Redesigning a nanobody against a Microcystis antitoxin-domain protein

The surface that this nanobody comes to cover takes in short strands near the start of the target chain, parts of several helices, and nearby loops. It belongs to an antitoxin Xre/MbcA/ParS-like toxin-binding domain-containing protein from Microcystis aeruginosa, and the sequence used may be just one domain of it.

Target sequence: MRLNHQVLGLSVNEELVYPAWQFIDGKVLSVLDQVLAVLKEDGAWTQMLFLLTGDIRLEGATPLEKLQKGEIEPVVLAAKCYGSHM

Starting nanobody (VHH, 126 residues): QVQLVESGGGPVEAGGSLRLSCAASGRISSSDFLAWFRQAPGKEREFLSVLLWSSGATSIADSVKGRFTMSRDPAKITVYLQMNGLKPEDTAVYYCAAFDIGSNLYSGRSFTVDDWGQGTQVTVSS

Predicted structure:
């Protein structure tokens, strides 16, 4: 198969695991790759931390919650601010 | 459900060592991961290490590889972060978190900032 979708893979000692929440109806949450691209300089566990942590820029919601509701642009903006400012 | 209590922080001189503990109350599933994060003043939280509870396998962030190690004590349901060669830039509040990232859609746990405890403060002086 030639399916080349960006997904978040987490590595613990040679084991690679994929969080189940990034799949909807067996398909990758399509907007996730936009966020991962913004965070590409960060390791996978840091990307996971961003997605699962409540963010004041998102009114306390997690980026993942917003993505699941289709609210993509606020998450991309928050990702651009993540780790790049103090 | 599961509550995590960090301890072992405190003041330490540069070059010193410190071992943090994260004790879990309640049950930890074999598919659970436990992780250490930290947040320095004015910075975003930073991933440090993760441990898969079932096997004890770990992964350490490149920024602290060689200085920090993570371990567990299954009998005490506790994970540890051994920090050696401490530097002033390691000053931060250190947090642990537990989560399940497997394929179980019904019982997966997530964490938010509200799921994080107070953490334990590490202050490294010169």
């Amino acid at each position: 198969m030639r399916l080349n979708h960006q997904v978040l893979g987490l590595s613990v000692n040679e084991e690679l695991v994929y969080p189940a929440w990034q799949f909807i109806d067996g398909k990758v949450l399509s907007v996730l790759d936009q966020v991962l691209a913004v965070l590409k300089e960060d390791g996978a566990w840091t990307q996971m931390l961003f997605l699962l942590t409540g963010d004041i820029r998102l009114e306390g919601a997690t980026p993942l919650e917003k993505l699941q509701k289709g609210e993509i642009e606020p998450v991309v903006l928050a990702a651009k601010c993540y780790g790049s400012h103090m | 459900q599961v509550q995590l209590v960090e301890s072992g922080g405190g003041p330490v001189e540069a070059g010193g060592s410190l071992r943090l503990s994260c004790a879990a109350s309640g049950r930890i599933s074999s598919s659970d991961f436990l992780a250490w994060f930290r947040q320095a003043p004015g910075k975003e939280r930073e991933f440090l290490s993760v441990l898969l509870w079932s096997s004890g396998a770990t992964s350490i962030a490149d920024s602290v590889k060689g200085r920090f190690t993570m371990s567990r004590d299954p009998a005490k349901i506790t994970v540890y972060l051994q920090m050696n060669g401490l530097k002033p830039e390691d000053t931060a509040v250190y947090y642990c978190a537990a989560f399940d990232i497997g394929s179980n859609l019904y019982s997966g746990r997530s964490f938010t900032v509200d799921d994080w405890g107070q953490g334990t403060q590490v202050t490294v002086s010169s």

Every structure and effect described here is computed, not measured. Residues are numbered sequentially along each chain rather than by an antibody scheme, and CDR1, CDR2 and CDR3 are the binder's three variable loops. Each candidate is built from the best design so far and compared with it.

1. The first candidate makes I101P and G102L in CDR3. The starting design has no reliable placement on the target, so the partners of Ile101 and Gly102 are unknown. The pair is computed to be unfavorable and is dropped. The placement stays uncertain, and although adding proline and removing glycine should both stiffen the loop, no contacts explain the result.

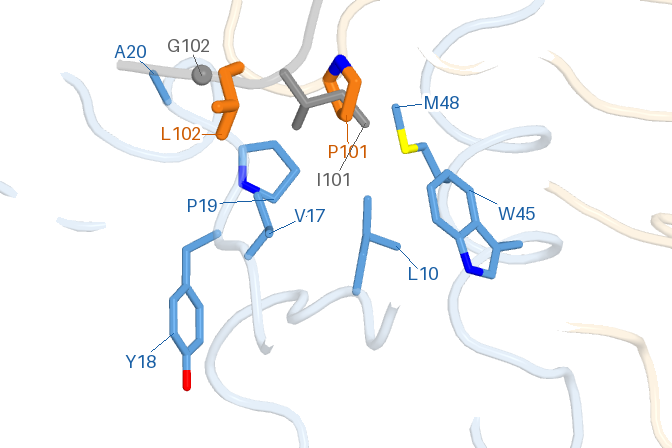
I101P and G102L with target residues including Pro19, Trp45 and Met48; old side chains are gray, new ones orange and target residues blue. Dashes in these pictures mark polar contacts in a single prediction; the text goes by what most predictions agree on, which may be fewer bonds.

2. V50I in CDR2 is combined with L105Y in CDR3, where the old residues likewise have no assignable contacts. The result is a predicted loss, and the starting design stays. Both side chains grow, but without a trustworthy model of the complex the cause remains open.

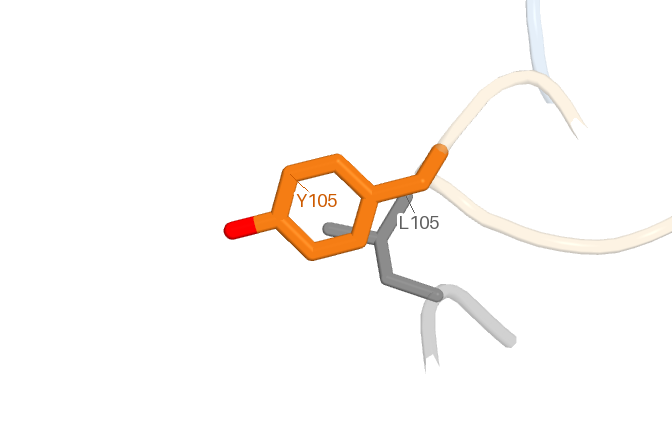
L105Y, with the old binder overlaid on the new pose and no target residue near enough to draw.

3. V50L and I101L put leucine in place of two beta-branched residues whose partners are unknown. They are predicted to diminish binding and are set aside. This candidate also lacks a dependable pose, so there is no structural explanation to offer.

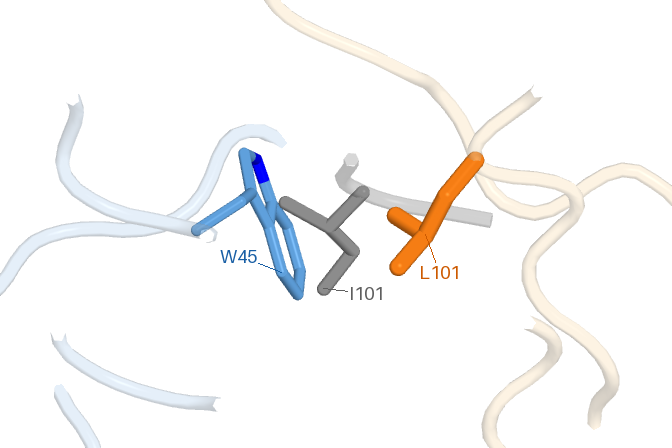
I101L beside target Trp45, with the old binder overlaid on the new pose.

4. N104I and F111L replace a polar asparagine and an aromatic phenylalanine in CDR3, neither with established contacts. The predicted gain is large, and this becomes the best design so far. The binder now has a well-defined position. Its Ile104 lies against target Trp45 and Met48 and hydrogen-bonds through its backbone to target Trp21. Its Leu111 rests on target Leu52, and their backbones share a hydrogen bond. Aliphatic side chains probably fit this nonpolar helical patch better than the originals, although the credit cannot be divided between the substitutions.

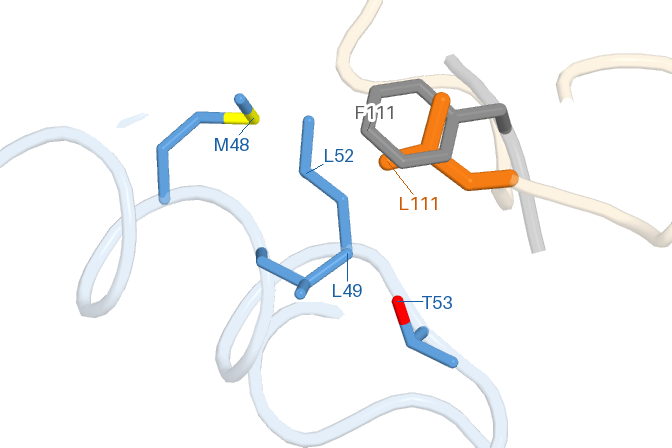
F111L with target Met48, Leu49, Leu52 and Thr53.

5. S110G removes the side chain of a CDR3 serine that only grazes target Leu52, Gly54 and Thr62. A predicted loss follows, so serine stays. Gly110 still brushes target Leu52 and Thr62, and so small a change in contacts explains little. Glycine may loosen the backbone next to binder Leu111.

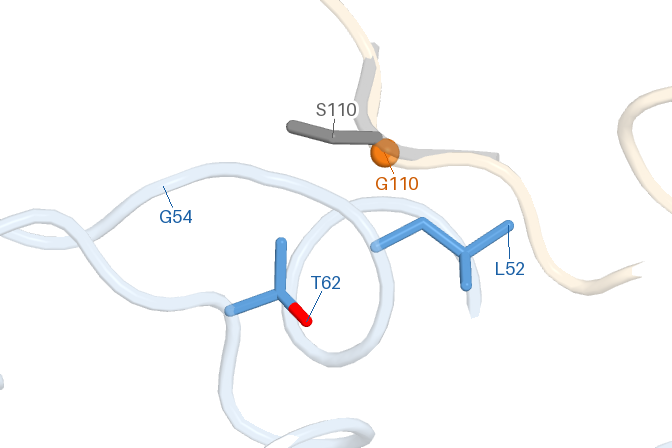
S110G with target Leu52, Gly54 and Thr62.

6. V50W enlarges a CDR2 valine that sits against target Trp45. The substitution is computed to be strongly unfavorable and is discarded. Trp50 reaches both Val12 and Trp45 of the target, but other contacts disappear: the salt bridge from binder Glu44 to target Arg57, the packing of binder Ala57 against target Asn13, and the hydrogen bond from binder Ser59 to the backbone of target Ser11. The bulky indole probably wedges the surfaces apart.

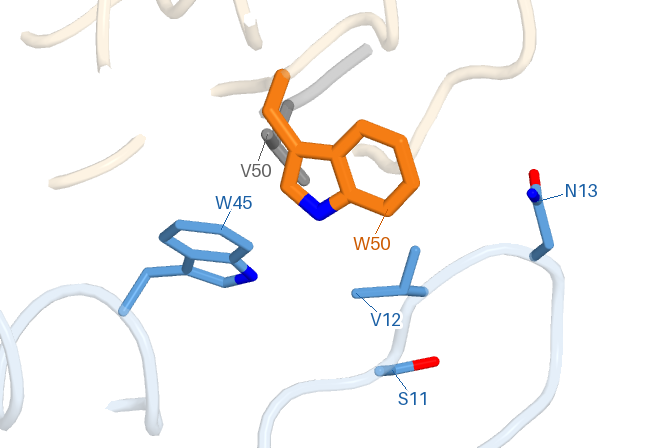
V50W with target Ser11, Val12, Asn13 and Trp45.

7. F99N and S103I alter CDR3, where Phe99 leans on target Met48 and Ser103 lightly touches target Trp21. The pair is predicted to diminish binding greatly and is not kept. Neither new residue holds a steady contact. Binder Leu52 meets target Val12, but binder Phe33 leaves it, and the binder loses both its Glu44 salt bridge and the hydrogen bond from its Phe47 backbone to target Thr46. Removing the ring from beside the methionine is a plausible cause, though S103I may contribute.

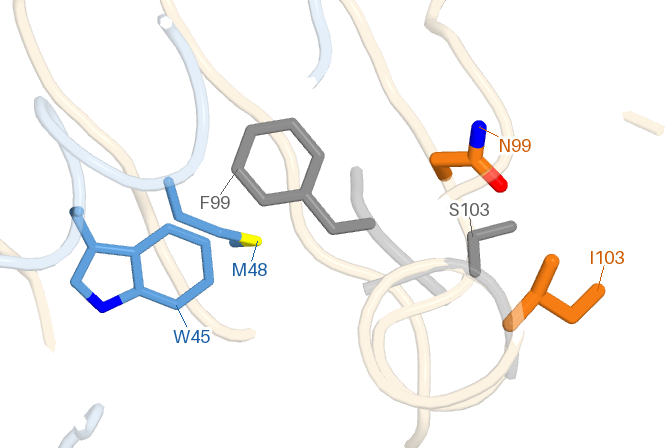
F99N and S103I with target Trp45 and Met48.

8. F99D changes only the binder phenylalanine that covers target Met48. The predicted loss is large, and Phe99 is retained. With aspartate, the binder can no longer be placed reliably. A short, charged side chain is costly to remove from water and cannot replace a ring's packing, which suggests that this position needs nonpolar bulk.

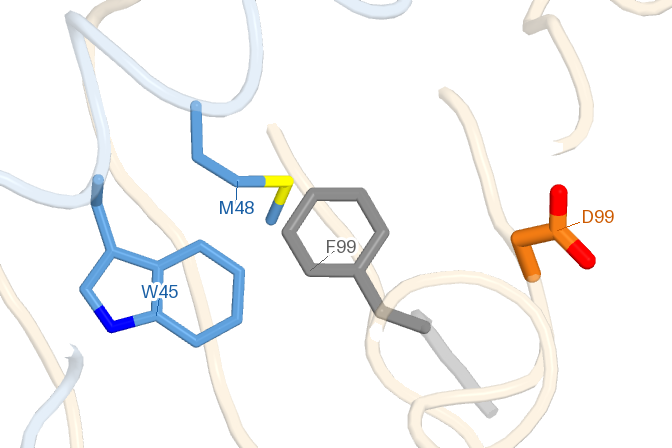
F99D with target Trp45 and Met48.

9. F99Y adds a hydroxyl to the same ring on target Met48, while G108A adds a methyl group to a CDR3 glycine that skims target Trp21, Leu52 and Leu64. Together they are computed to be highly unfavorable, and both are dropped. No dependable pose remains to show why. The hydroxyl may lack room or a partner, or the loop may need a backbone shape that favors glycine.

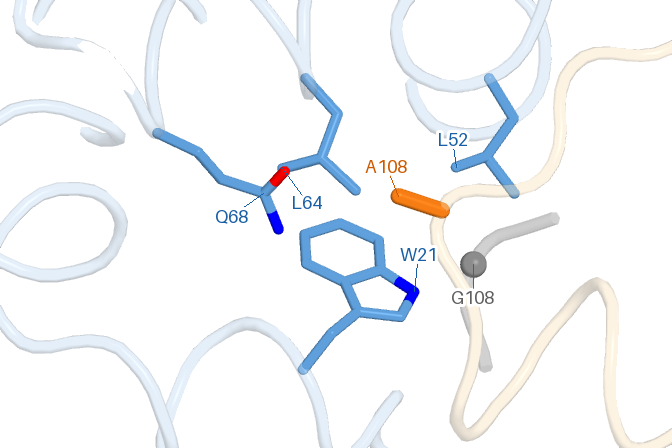
G108A with target Trp21, Leu52, Leu64 and Gln68.

10. V50Y and L111Y replace the binder valine on target Trp45 and the binder leucine that packs and hydrogen-bonds with target Leu52. This candidate shows a large predicted loss and is rejected. Its placement is too uncertain to assign contacts. Crowding at position 50 would agree with the V50W result, but tyrosine could also fit poorly at 111.

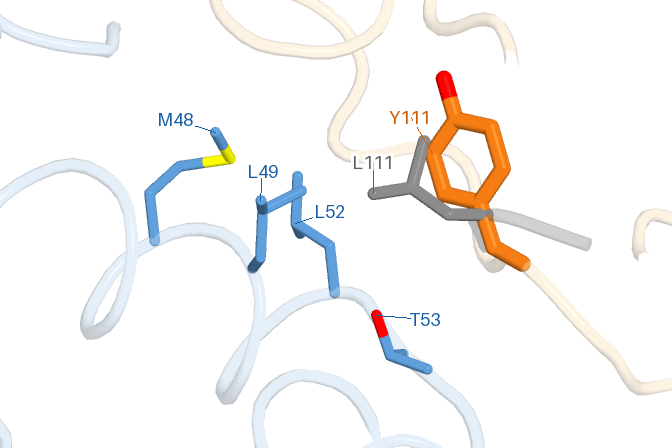
L111Y with target Met48, Leu49, Leu52 and Thr53.

11. F33D and G108R introduce charges into CDR1 and CDR3. Binder Phe33 lies across target Val12 and Trp45, and binder Gly108 makes glancing contact with target Trp21, Leu52 and Leu64. The substitutions are predicted to diminish binding sharply and go no further. The complex again becomes ill defined. Either charge would probably be poorly accommodated among such nonpolar neighbors, and arginine also needs far more room than glycine.

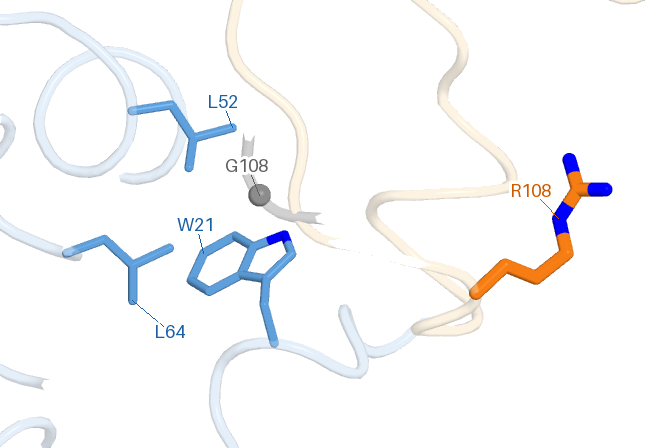
G108R with target Trp21, Leu52 and Leu64, the candidate overlaid on the earlier design's pose.

12. F33Y adds a hydroxyl to the CDR1 ring that contacts target Val12 and Trp45. It is predicted to boost binding and joins the best design so far. Tyr33 keeps both partners, and binder Val50 now reaches target Val12 as well as Trp45. No new hydrogen bond to the target appears, so the benefit may come from a subtly closer fit around the preserved ring.

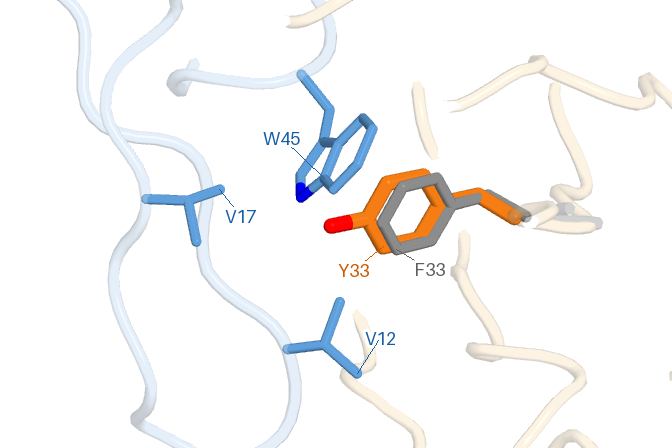
F33Y with target Val12, Val17 and Trp45.

13. V50F puts a phenyl ring in place of the binder valine that now touches target Val12 and Trp45. The outcome is a large predicted loss, and valine stays. Phe50 keeps only Trp45. Binder Ile101 also meets that tryptophan, but binder Phe99 leaves target Met48, and binder Ser59 loses its hydrogen bond to the backbone of target Asn13. Since phenylalanine is nonpolar like valine, size and shape are the likely problem.

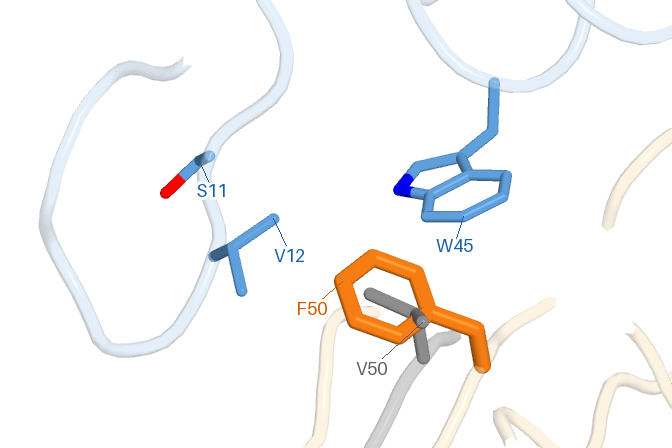
V50F with target Ser11, Val12 and Trp45.

14. L105P and R109Y both fall in CDR3. Leu105 nestles against target Val17 and Pro19 and shares a backbone hydrogen bond with target Ala20, while Arg109 just reaches target Leu52. The pair is computed to be very unfavorable and is abandoned. Neither replacement keeps a stable contact, and the binder shifts. Its Ile101 settles on target Leu10, Pro19 and Trp45, while its Phe47, Val50 and Ser59 lose interactions. Proline has no amide hydrogen to donate and restricts the chain, so it may break the backbone pairing, although its effect is not isolated.

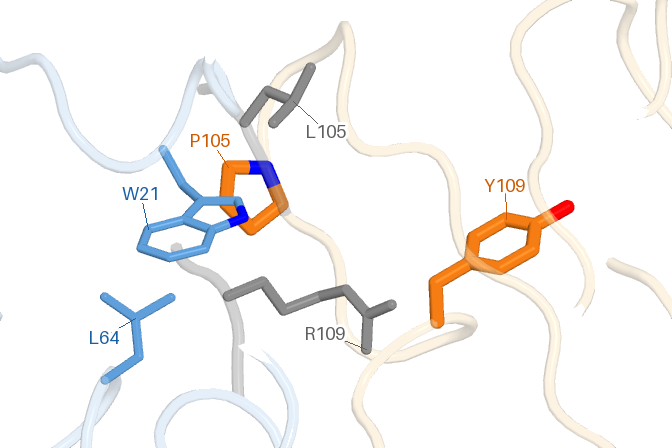
L105P and R109Y with target Trp21 and Leu64, the old binder overlaid on the new pose.

15. T58S trims a CDR2 threonine at the edge of target Val12 and Asn13, and I104F replaces the isoleucine now seated among target Trp45, Met48 and Leu52. There is a predicted loss, so neither is adopted. Ser58 keeps the same faint contacts. Phe104 retains the backbone hydrogen bond to target Trp21 and the packing with Met48 and Leu52, but gives up Trp45. A flat ring may fill this space less well than a branched chain.

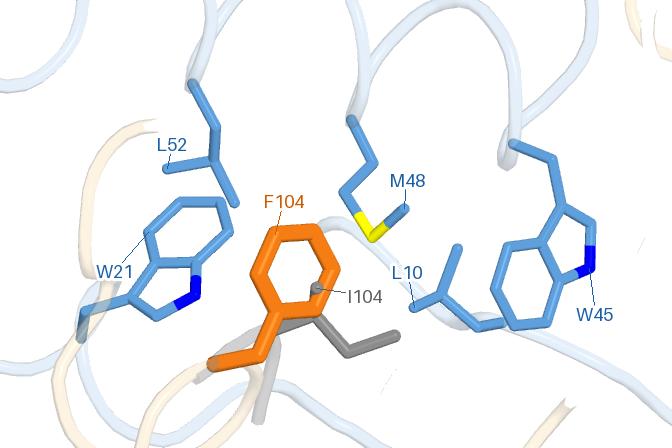
I104F with target Leu10, Trp21, Trp45, Met48 and Leu52.

16. I104N restores the original asparagine, and L105Y enlarges its neighbor. Between them, the old residues cover target Val17, Pro19, Trp45, Met48 and Leu52 and hydrogen-bond to target Ala20 and Trp21. Binding is predicted to diminish greatly, and the candidate is discarded. Asn104 has no lasting contact, Tyr105 merely grazes target Tyr18, and binder Phe47, Val50 and Ser59 again lose interactions. The aliphatic pair appears to anchor the wider interface.

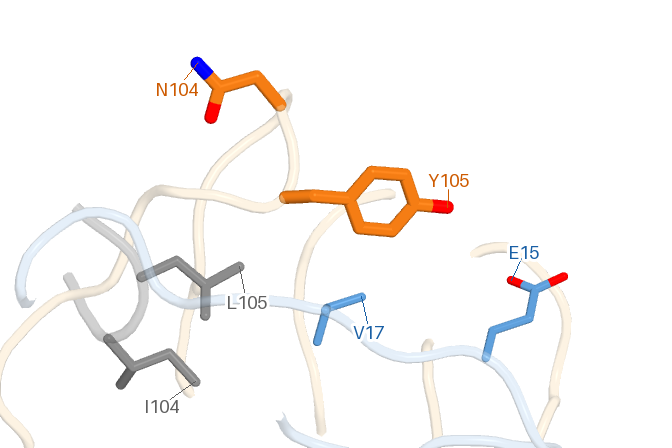
I104N and L105Y with target Glu15 and Val17, the old binder overlaid on the new pose.

17. A57Y and S59M add bulk to CDR2, where Ala57 lightly contacts target Val12 and Asn13, and Ser59 hydrogen-bonds to the backbone of that asparagine. The combination brings a large predicted loss and is not carried forward. Tyr57 packs against target Val12 and Asn13 and hydrogen-bonds to the backbone of target Ser11, while Met59 reaches target Trp45. However, the serine's hydrogen bond is gone, as is the one from binder Phe47 to target Thr46. The new local contacts may come at the expense of how the whole binder sits.

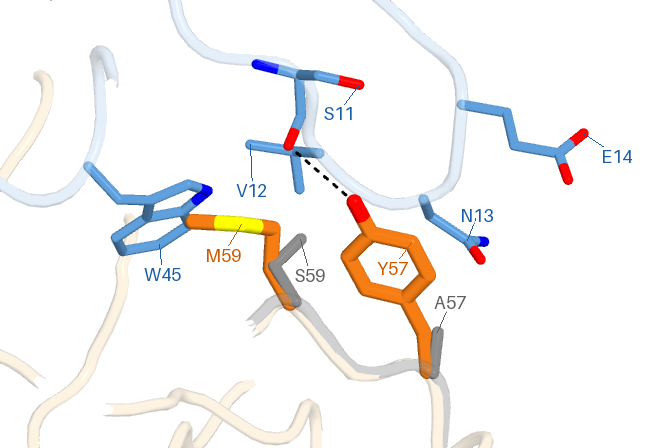
A57Y and S59M with target Ser11, Val12, Asn13, Glu14 and Trp45, the old binder overlaid on the new pose.

18. L34M in CDR1 and I101T in CDR3 change residues that have no persistent contact with the target. The pair is computed to be favorable and enters the best design so far. Met34 and Thr101 make no steady contact either, so the interface does not explain the gain. Methionine might adjust the binder's internal packing, or threonine might better suit an exposed position.

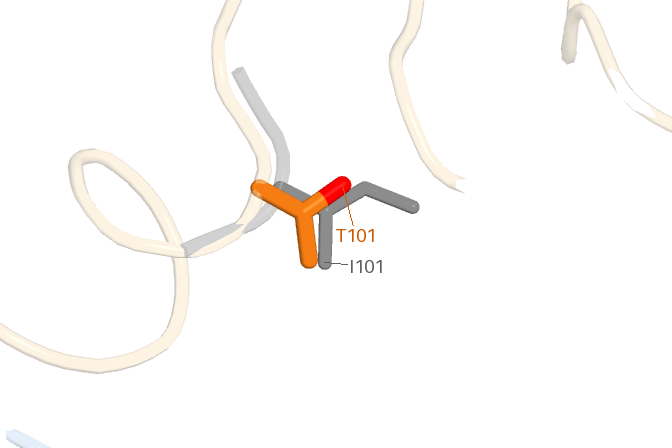
I101T, with no target residue near enough to draw.

19. Y106E and S110Y alter CDR3 residues with only marginal contacts, Tyr106 with target Ala20 and Trp21, and Ser110 with target Leu52, Gly54 and Thr62. A large loss is predicted, and neither is kept. Glu106 brushes target Ala20 and Tyr110 rests on target Leu64, but binder Ile104 comes away from target Trp45 and Leu52. Changes at the rim seem to pull the center of the loop out of place.

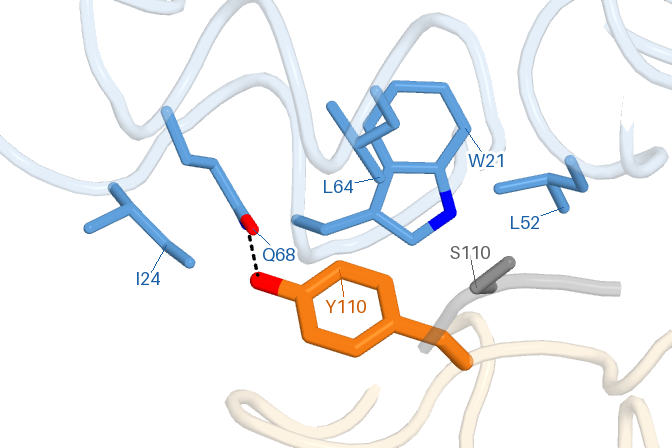
S110Y with target Trp21, Ile24, Leu52, Leu64 and Gln68, the old binder overlaid on the new pose.

The best design overall is candidate 18, which carries F33Y, L34M, I101T, N104I and F111L. It shows a large predicted gain over the starting nanobody, and its interface is modelled with confidence.

Final sequence: QVQLVESGGGPVEAGGSLRLSCAASGRISSSDYMAWFRQAPGKEREFLSVLLWSSGATSIADSVKGRFTMSRDPAKITVYLQMNGLKPEDTAVYYCAAFDTGSILYSGRSLTVDDWGQGTQVTVSS

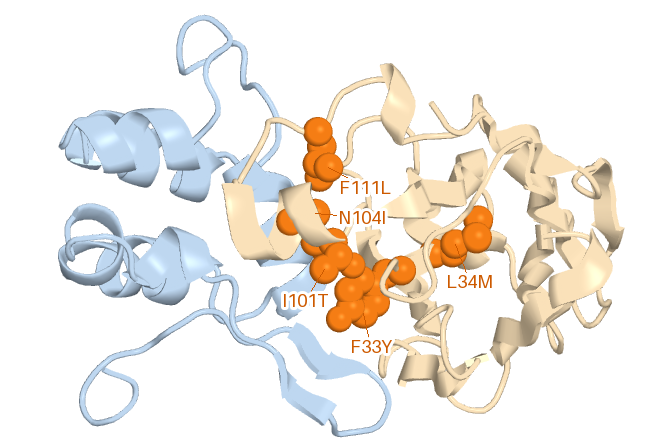
The whole final complex, with the target in pale blue, the binder in pale orange and the side chains that differ from the start as orange spheres.

The predictions favor a binder that covers the target's nonpolar patch at Trp45, Met48 and Leu52 with closely fitted side chains. In CDR3 this means branched aliphatic residues, Ile104, Leu105 and Leu111, whose backbones hydrogen-bond to target Trp21, Ala20 and Leu52, respectively. It also means a nonpolar ring, Phe99, over target Trp45 and Met48. Across target Val12 and Trp45, the preferred binder residues are an aromatic Tyr33 and a compact Val50, with a small polar Ser59 nearby to bond with the backbone of target Asn13.

The binder's framework, which no candidate varies, completes the modelled interface. Its Phe37 and Trp116 meet target Leu49, its Phe47 meets target Trp45, and its Glu44 forms a salt bridge with target Arg57 while lying against target Tyr82.

The predictions argue most directly against aromatic bulk at binder position 50, aspartate at 99 and glycine at 110. With less certainty, because the substitutions come in pairs, they also disfavor charge at 33, 106 or 108, a polar or aromatic residue at 104, proline or tyrosine at 105, and large side chains at 57, 59 or 110. On this surface, they favor preserving the central packing and backbone hydrogen bonds over reaching for extra contacts at the edge.